Side-chain swaps in a minibinder against a NADAR domain-containing protein

The target was a NADAR domain-containing protein: MADAEIRFYRASEKPYGAFSNLYRRPIEFEGETFATSEHAYQAGKARKPEVREWVLSAPSPALVAMAAHGLYYWDIMPGWSRTKFDRMRGVLRAKFTQHEDLKELLLSTGNARLVESATVDNEVNRLWGEVNGEGRNMLGELLMELRAELRQQGKGVRRRAA

The starting binder was: MTEEELFARFLAALFRLARDAARTGDPKEAWRQLKERIADIFEAIGVDEDEDEVLYDIFHQYPDDFPPDGESDDD

Folding the sequences together gives this model.
């Protein structure tokens, strides 16, 4: 059981495509409603309000990612390379606590290793996922971290008999 | 250069034009026109897959074709 692995990539895959940031499920984050976790995540990257409006005006999560990727360095929030992981953590927490079905799906993975399994070998895919078993798998790591946190909160809610 | 990379560069050029149009006009209209053009292109070449998945794959496969000069690619 501890060695099980769940690989995901495309938002359209069932059931684990729901772990993709491109999966269409609205979240409330920082006082705003975002169409997807990708929108919520990338909203923190743009330094200037008008640039943020351009990024968030994108009609799909893929276009949001492309718009944010295409930002000039002077339009990127200072310190983004350090803060982006904390932001993704917060965004994922919002996504999986606001939607009971997604929370149940995440918890249902037990202790399985969760892996964003990309096919193209580049630095972005090696950061957030794996390519041919190699990479930091930060999306998977943050999902497993959140899974453990939610499991502990569920144990606290189920009050033990004294 | 492969046909796939040439296509990615074409999409990147359309994207940059939309971004530039958004800076001098209405960003929502710029996005609407871009998305409409992408949908027309995908229909014309027979893409039956989800547009977001195809765009995301192209972006991840050719990330250097999408950033502006001097951009840090931390994502």
């Amino acid at each position: 059981m501890a060695d099980a692995e769940i690989r995901f990539y495309r938002a359209s895959e069932k059931p684990y495509g729901a772990f993709s940031n491109l999966y269409r499920r609205p979240i409330e984050f920082e006082g705003e409603t975002f169409a997807t976790s990708e929108h919520a995540y990338q909203a923190g990257k743009a330094r200037k309000p008008e640039v943020r409006e351009w990024v968030l005006s994108a009609p799909s999560p893929a276009l949001v990612a492309m718009a944010a990727h295409g930002l000039y360095y002077w339009d990127i929030m200072p310190g983004w390379s350090r803060t982006k992981f904390d932001r993704m953590r917060g965004v994922l927490r919002a996504k999986f606590t606001q939607h009971e079905d997604l929370k149940e799906l995440l918890l249902s993975t037990g202790n399985a290793r969760l892996v964003e399994s990309a096919t193209v070998d580049n630095e972005v895919n090696r950061l957030w996922g794996e390519v041919n078993g190699e990479g930091r798998n930060m999306l998977g790591e943050l999902l497993m971290e959140l899974r453990a946190e939610l499991r502990q909160q569920g144990k606290g809610v189920r009050r033990r008999a004294a | 250069m492969t046909e796939e990379e040439l296509f990615a560069r074409f999409l990147a050029a359309l994207f940059r034009l939309a971004r530039d149009a958004a800076r001098t006009g209405d960003p929502k209209e710029a996005w609407r026109q871009l998305k409409e053009r992408i949908a027309d292109i995908f229909e014309a070449i027979g893409v039956d897959e989800d547009e977001d998945e195809v765009l995301y794959d192209i972006f991840h496969q050719y990330p250097d074709d999408f950033p502006p000069d001097g951009e840090s690619d931390d994502d």

Nothing was measured in the laboratory; all structures and effects on binding were computed predictions.

The first variant carried Gln61Trp, and its predicted binding was weaker than that of the starting baseline. Gln61, in binder helix 3, had rested against target Val120. With tryptophan the complex could not be modelled reliably, so poor accommodation of the large ring was only a possible explanation.

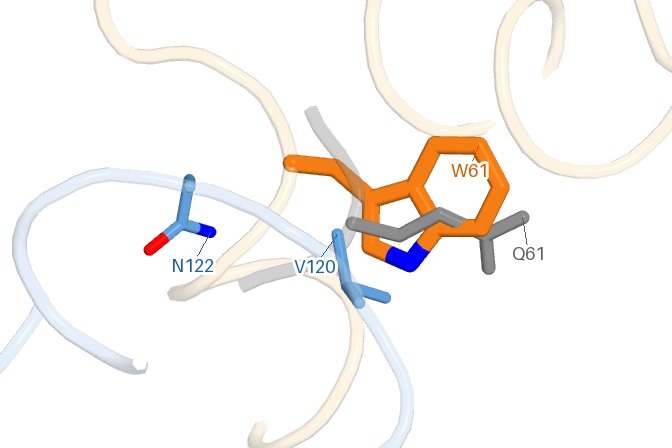
Gln61Trp beside target Val120 and Asn122, with the old side chain gray, the new one orange and target residues blue. Only one of the repeated predictions is pictured each time, with dashes for its possible hydrogen bonds; only those that persist from model to model count as bonds in the text.

For the His60Asp variant, the interface was predicted to bind better. His60, in helix 3, had touched target Val124 and made a backbone hydrogen bond to Asn122. Aspartate kept that bond, lay against target Val120 and added hydrogen bonds to Tyr9, Asn122 and Asn125. A compact acceptor apparently suited this cluster of donors, and the variant became the baseline.

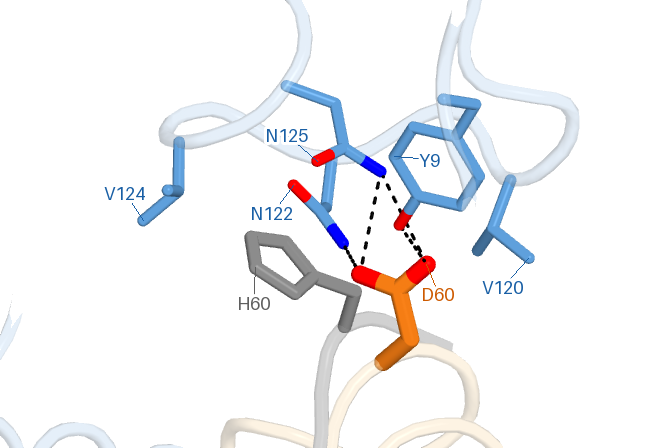
His60Asp among target Tyr9, Val120, Asn122, Val124 and Asn125.

In the variant combining Asp52Glu and Asp75Ser, modelled recognition was far poorer than in the baseline. Asp52, in helix 3, had formed a salt bridge with target Arg24 and a hydrogen bond to Ser60, whereas the binder's terminal Asp75 had no stable partner. The longer glutamate may have upset those bonds, but no dependable structure emerged and neither swap was isolated.

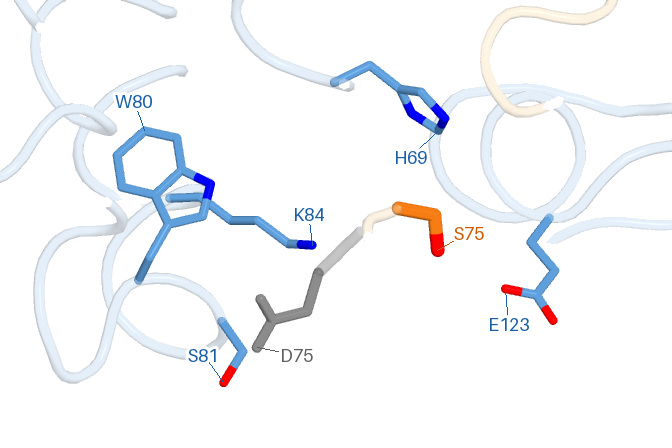
Asp75Ser, with the variant laid onto the earlier pose, near target His69, Trp80, Ser81, Lys84 and Glu123.

Modelling Arg19Phe suggested far poorer binding. Arg19, in helix 1, had lain against target Trp54 and hydrogen-bonded to the backbone of Gly70. A phenyl ring cannot make that bond, a plausible cause, although the variant's placement was too uncertain to inspect.

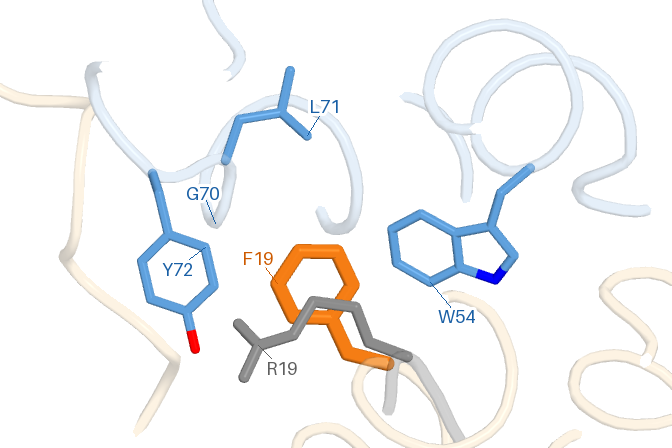
Arg19Phe with target Trp54, Gly70, Leu71 and Tyr72.

The next variant carried Pro27Ile, and its computed binding was about level with the baseline, which was retained. Both side chains, in helix 2, contacted target Glu53 and Trp54, so either nonpolar shape seemed adequate. A salt bridge from binder Arg23 to target Asp75 disappeared without evident cost.

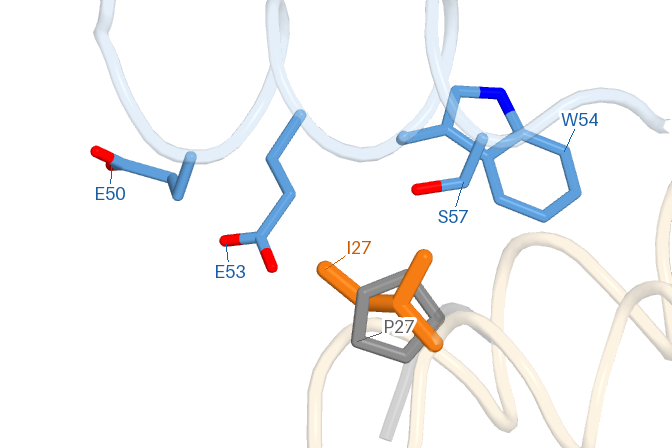
Pro27Ile with target Glu50, Glu53, Trp54 and Ser57.

With Asp60Asn and Asp73Ser together, the interface was expected to bind better. The neutral amide preserved aspartate's hydrogen bonds to target Tyr9, Asn122 and Asn125. Position 73, in the binder's tail, only grazed the target before and after, while binder Leu55 lost contact with target Leu63. These contacts did not explain the gain, and neither swap could be credited alone. Both entered the baseline.

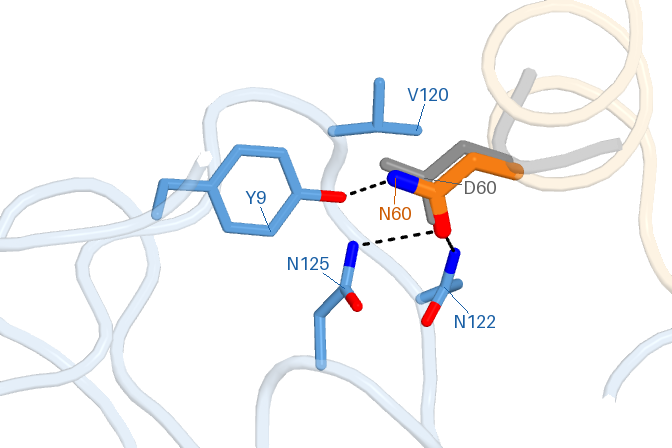
Asp60Asn among target Tyr9, Val120, Asn122 and Asn125.

When Arg19Phe was tried on this baseline, predicted recognition was again far poorer. Arginine had contacted target Trp54 and hydrogen-bonded to Tyr72 and the Gly70 backbone; phenylalanine kept only the Trp54 contact. Binder Asn60 also lost its bond to target Asn125. Nonpolar contact alone appeared insufficient at position 19.

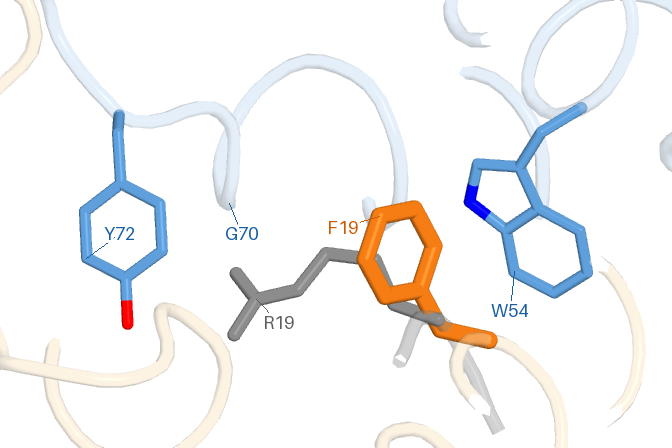
Arg19Phe with target Trp54, Gly70 and Tyr72.

Calculations on Arg19Tyr suggested better binding. Tyrosine gave up arginine's bond to target Gly70, but nestled against Trp54, Leu71 and Tyr72 and hydrogen-bonded to the target's Tyr72 backbone and Asp75. Nearby, binder Asp20 gained a bond to target Tyr72, although binder Asp52 lost its salt bridge. Because tyrosine differs from phenylalanine only by a hydroxyl, that group probably anchored the ring. The swap was carried forward.

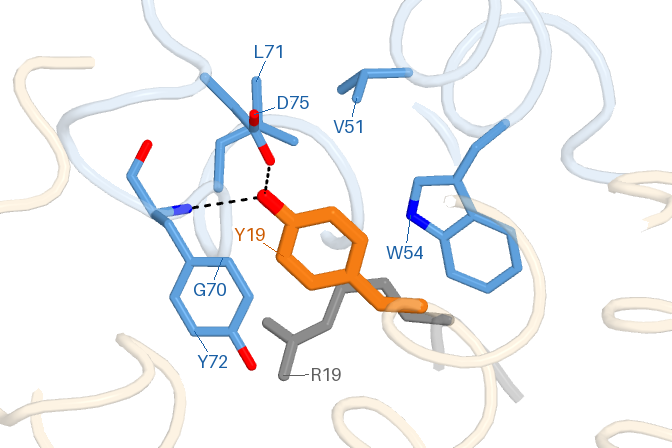
Arg19Tyr with target Trp54, Gly70, Leu71, Tyr72 and Asp75.

The Pro68Gln variant was assessed next, and its predicted binding was weaker than the baseline's. Pro68, in the tail, had lain along target Gly70, Leu71 and Tyr72. Glutamine instead hydrogen-bonded to target His69, and the binder's tip lost backbone bonds to target Trp80 and Tyr41. Proline's rigid ring may have helped position the tail.

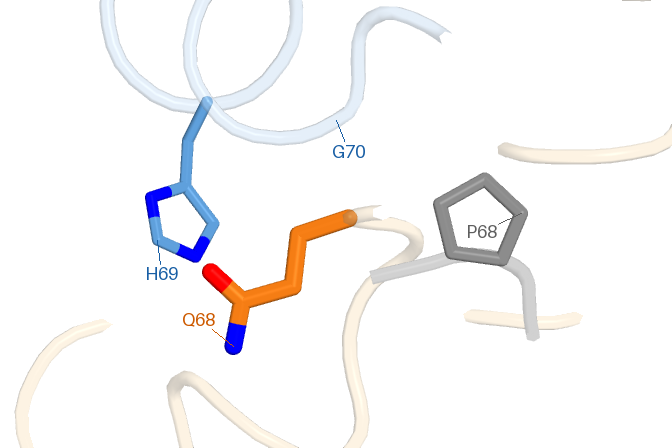
Pro68Gln, with the old binder laid onto the new pose, near target His69 and Gly70.

For Ala22Ser, the modelled interface bound worse. Both residues, in helix 1, touched target Trp54, but a hydroxyl is costly to bury against an aromatic surface, which may have mattered. The binder's tail also lost bonds to target Trp80, Tyr41 and Lys45.

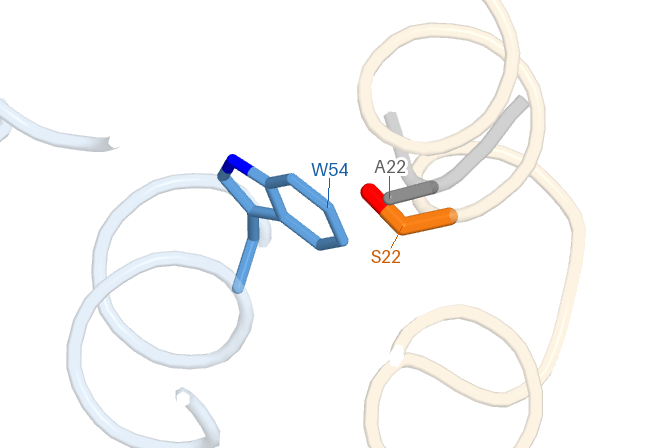
Ala22Ser beside target Trp54.

In the variant with Lys28Gln and Glu51Arg, computed recognition was poorer than in the baseline. Lys28, in helix 2, had merely brushed target Glu53 and Ser57, and glutamine brushed only Ser57. Binder position 51, in helix 3, had no lasting contact in either form. Both swaps altered charge, but the contacts left the decline unexplained.

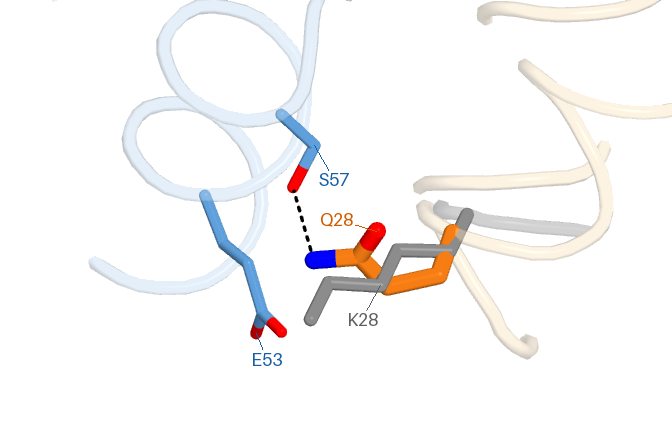
Lys28Gln near target Glu53 and Ser57.

Modelling Phe66Tyr pointed to poorer binding. Phe66, in the tail, had leaned on target Met66; tyrosine also reached His69 and Gly70, while the binder's tip lost its hold on target Trp80 and Tyr41. Accommodating the hydroxyl may have displaced the rest of the tail.

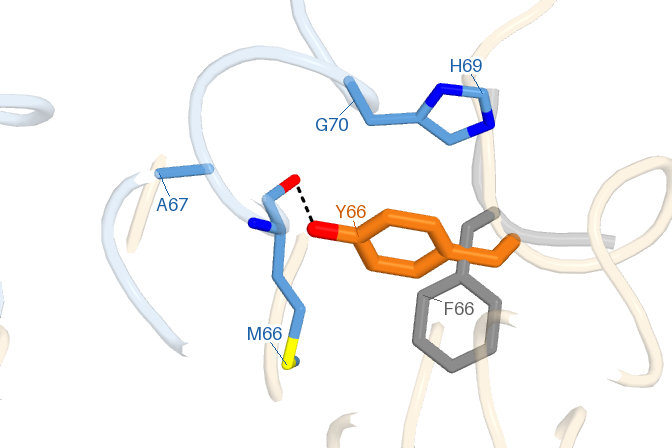
Phe66Tyr with target Met66, Ala67, His69 and Gly70.

Tyr19Ile followed, and its expected binding was far weaker than the baseline's. Isoleucine still met target Trp54 and Leu71 but lacked tyrosine's hydrogen bonds to target Tyr72 and Asp75, and binder Asn60 lost its bond to target Asn125. As with phenylalanine, the missing polar tip was a likely cause.

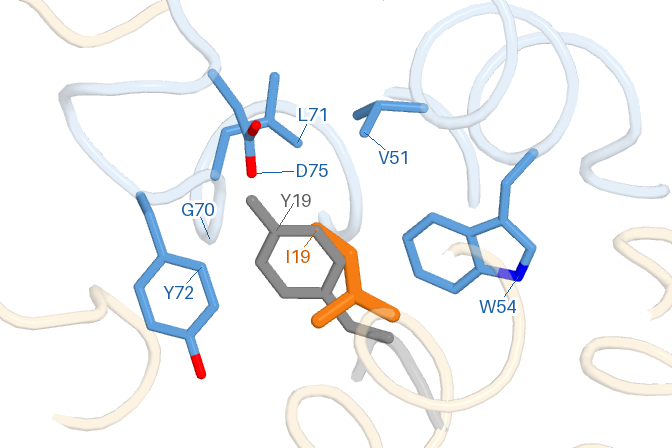
Tyr19Ile with target Trp54, Gly70, Leu71, Tyr72 and Asp75.

With Asp75Ala, the interface was predicted to bind much as before, and the baseline stood. The binder's last residue lost a salt bridge to target Lys45 and a hydrogen bond to His69, but kept backbone bonds to Tyr41 and Trp128 and contact with Val124. Its side-chain charge therefore seemed dispensable.

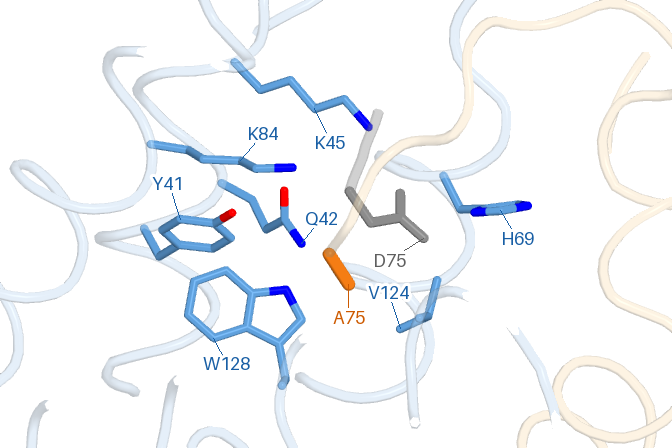
Binder Asp75Ala with target Tyr41, Lys45, His69, Val124 and Trp128.

In the variant pairing Asp52Glu with Pro63Leu, predicted recognition was far poorer. Glutamate kept the hydrogen bond to target Ser60 but no longer nestled against Ser60 and Leu63. Binder Pro63, just beyond helix 3, had touched target Asn122 and made a backbone bond to His69; leucine simply rested on His69. The binder shifted, and its Trp31 left target Leu63 and Ala67. Either swap could have been responsible.

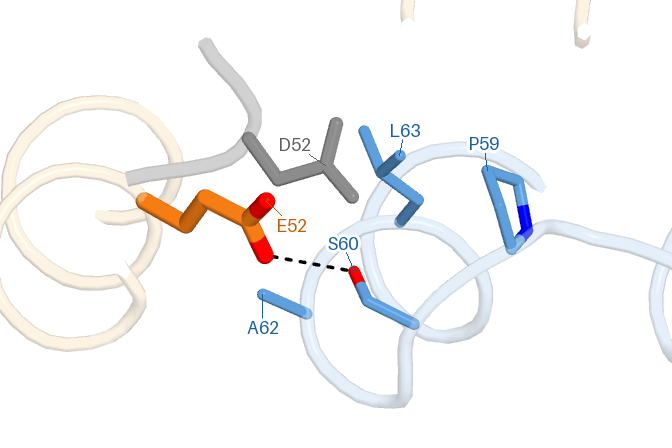
Asp52Glu with target Pro59, Ser60, Ala62 and Leu63.

Calculations on Leu34Ile indicated far poorer binding. Leu34, in helix 2, had only skimmed target Trp54, and isoleucine made no persistent contact. Elsewhere contacts rearranged, with binder Leu55 leaving target Met66. Branching closer to the backbone may have disturbed how the helices fitted together.

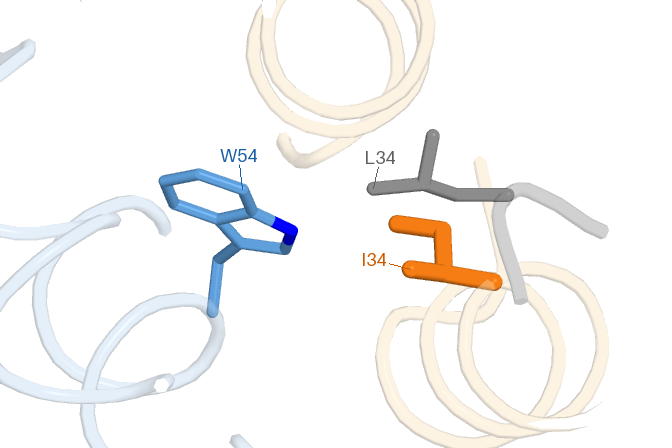
Leu34Ile near target Trp54.

The best design thus carried Arg19Tyr, His60Asn and Asp73Ser, and was predicted to bind far better than the start, with a confidently modelled interface. Its sequence was: MTEEELFARFLAALFRLAYDAARTGDPKEAWRQLKERIADIFEAIGVDEDEDEVLYDIFNQYPDDFPPDGESSDD

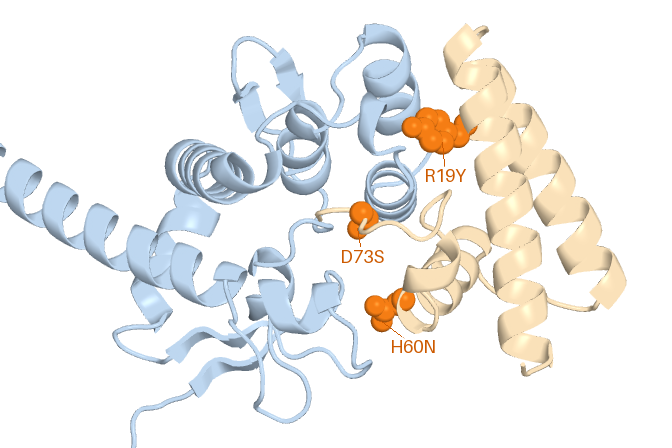
The final complex, with the target pale blue, the binder pale orange and side chains that differ from the start as orange spheres.

For this target, the predictions favored a side chain at binder position 19 that both covered target Trp54 and hydrogen-bonded around Tyr72, tyrosine being the best tried. At binder position 60 they favored a compact polar group, asparagine or aspartate, facing target Asn122 and Asn125. The nonpolar interface rested on binder Ala22, Pro27 and Trp31 around target Trp54, and binder Phe15, Leu55, Phe59 and Phe66 around target Met66, while binder Glu53 and Asp57 paired with target Arg10; of these, only positions 22, 27 and 66 were varied. Isoleucine at 27 and alanine at 75 were tolerated.

The predictions disfavored purely nonpolar residues at binder position 19, added hydroxyls at 22 and 66, glutamine in place of Pro68 and isoleucine in place of Leu34. Less certainly, because those swaps came in pairs, they also favored leaving the binder's Asp52, Pro63, Lys28 and Glu51 alone.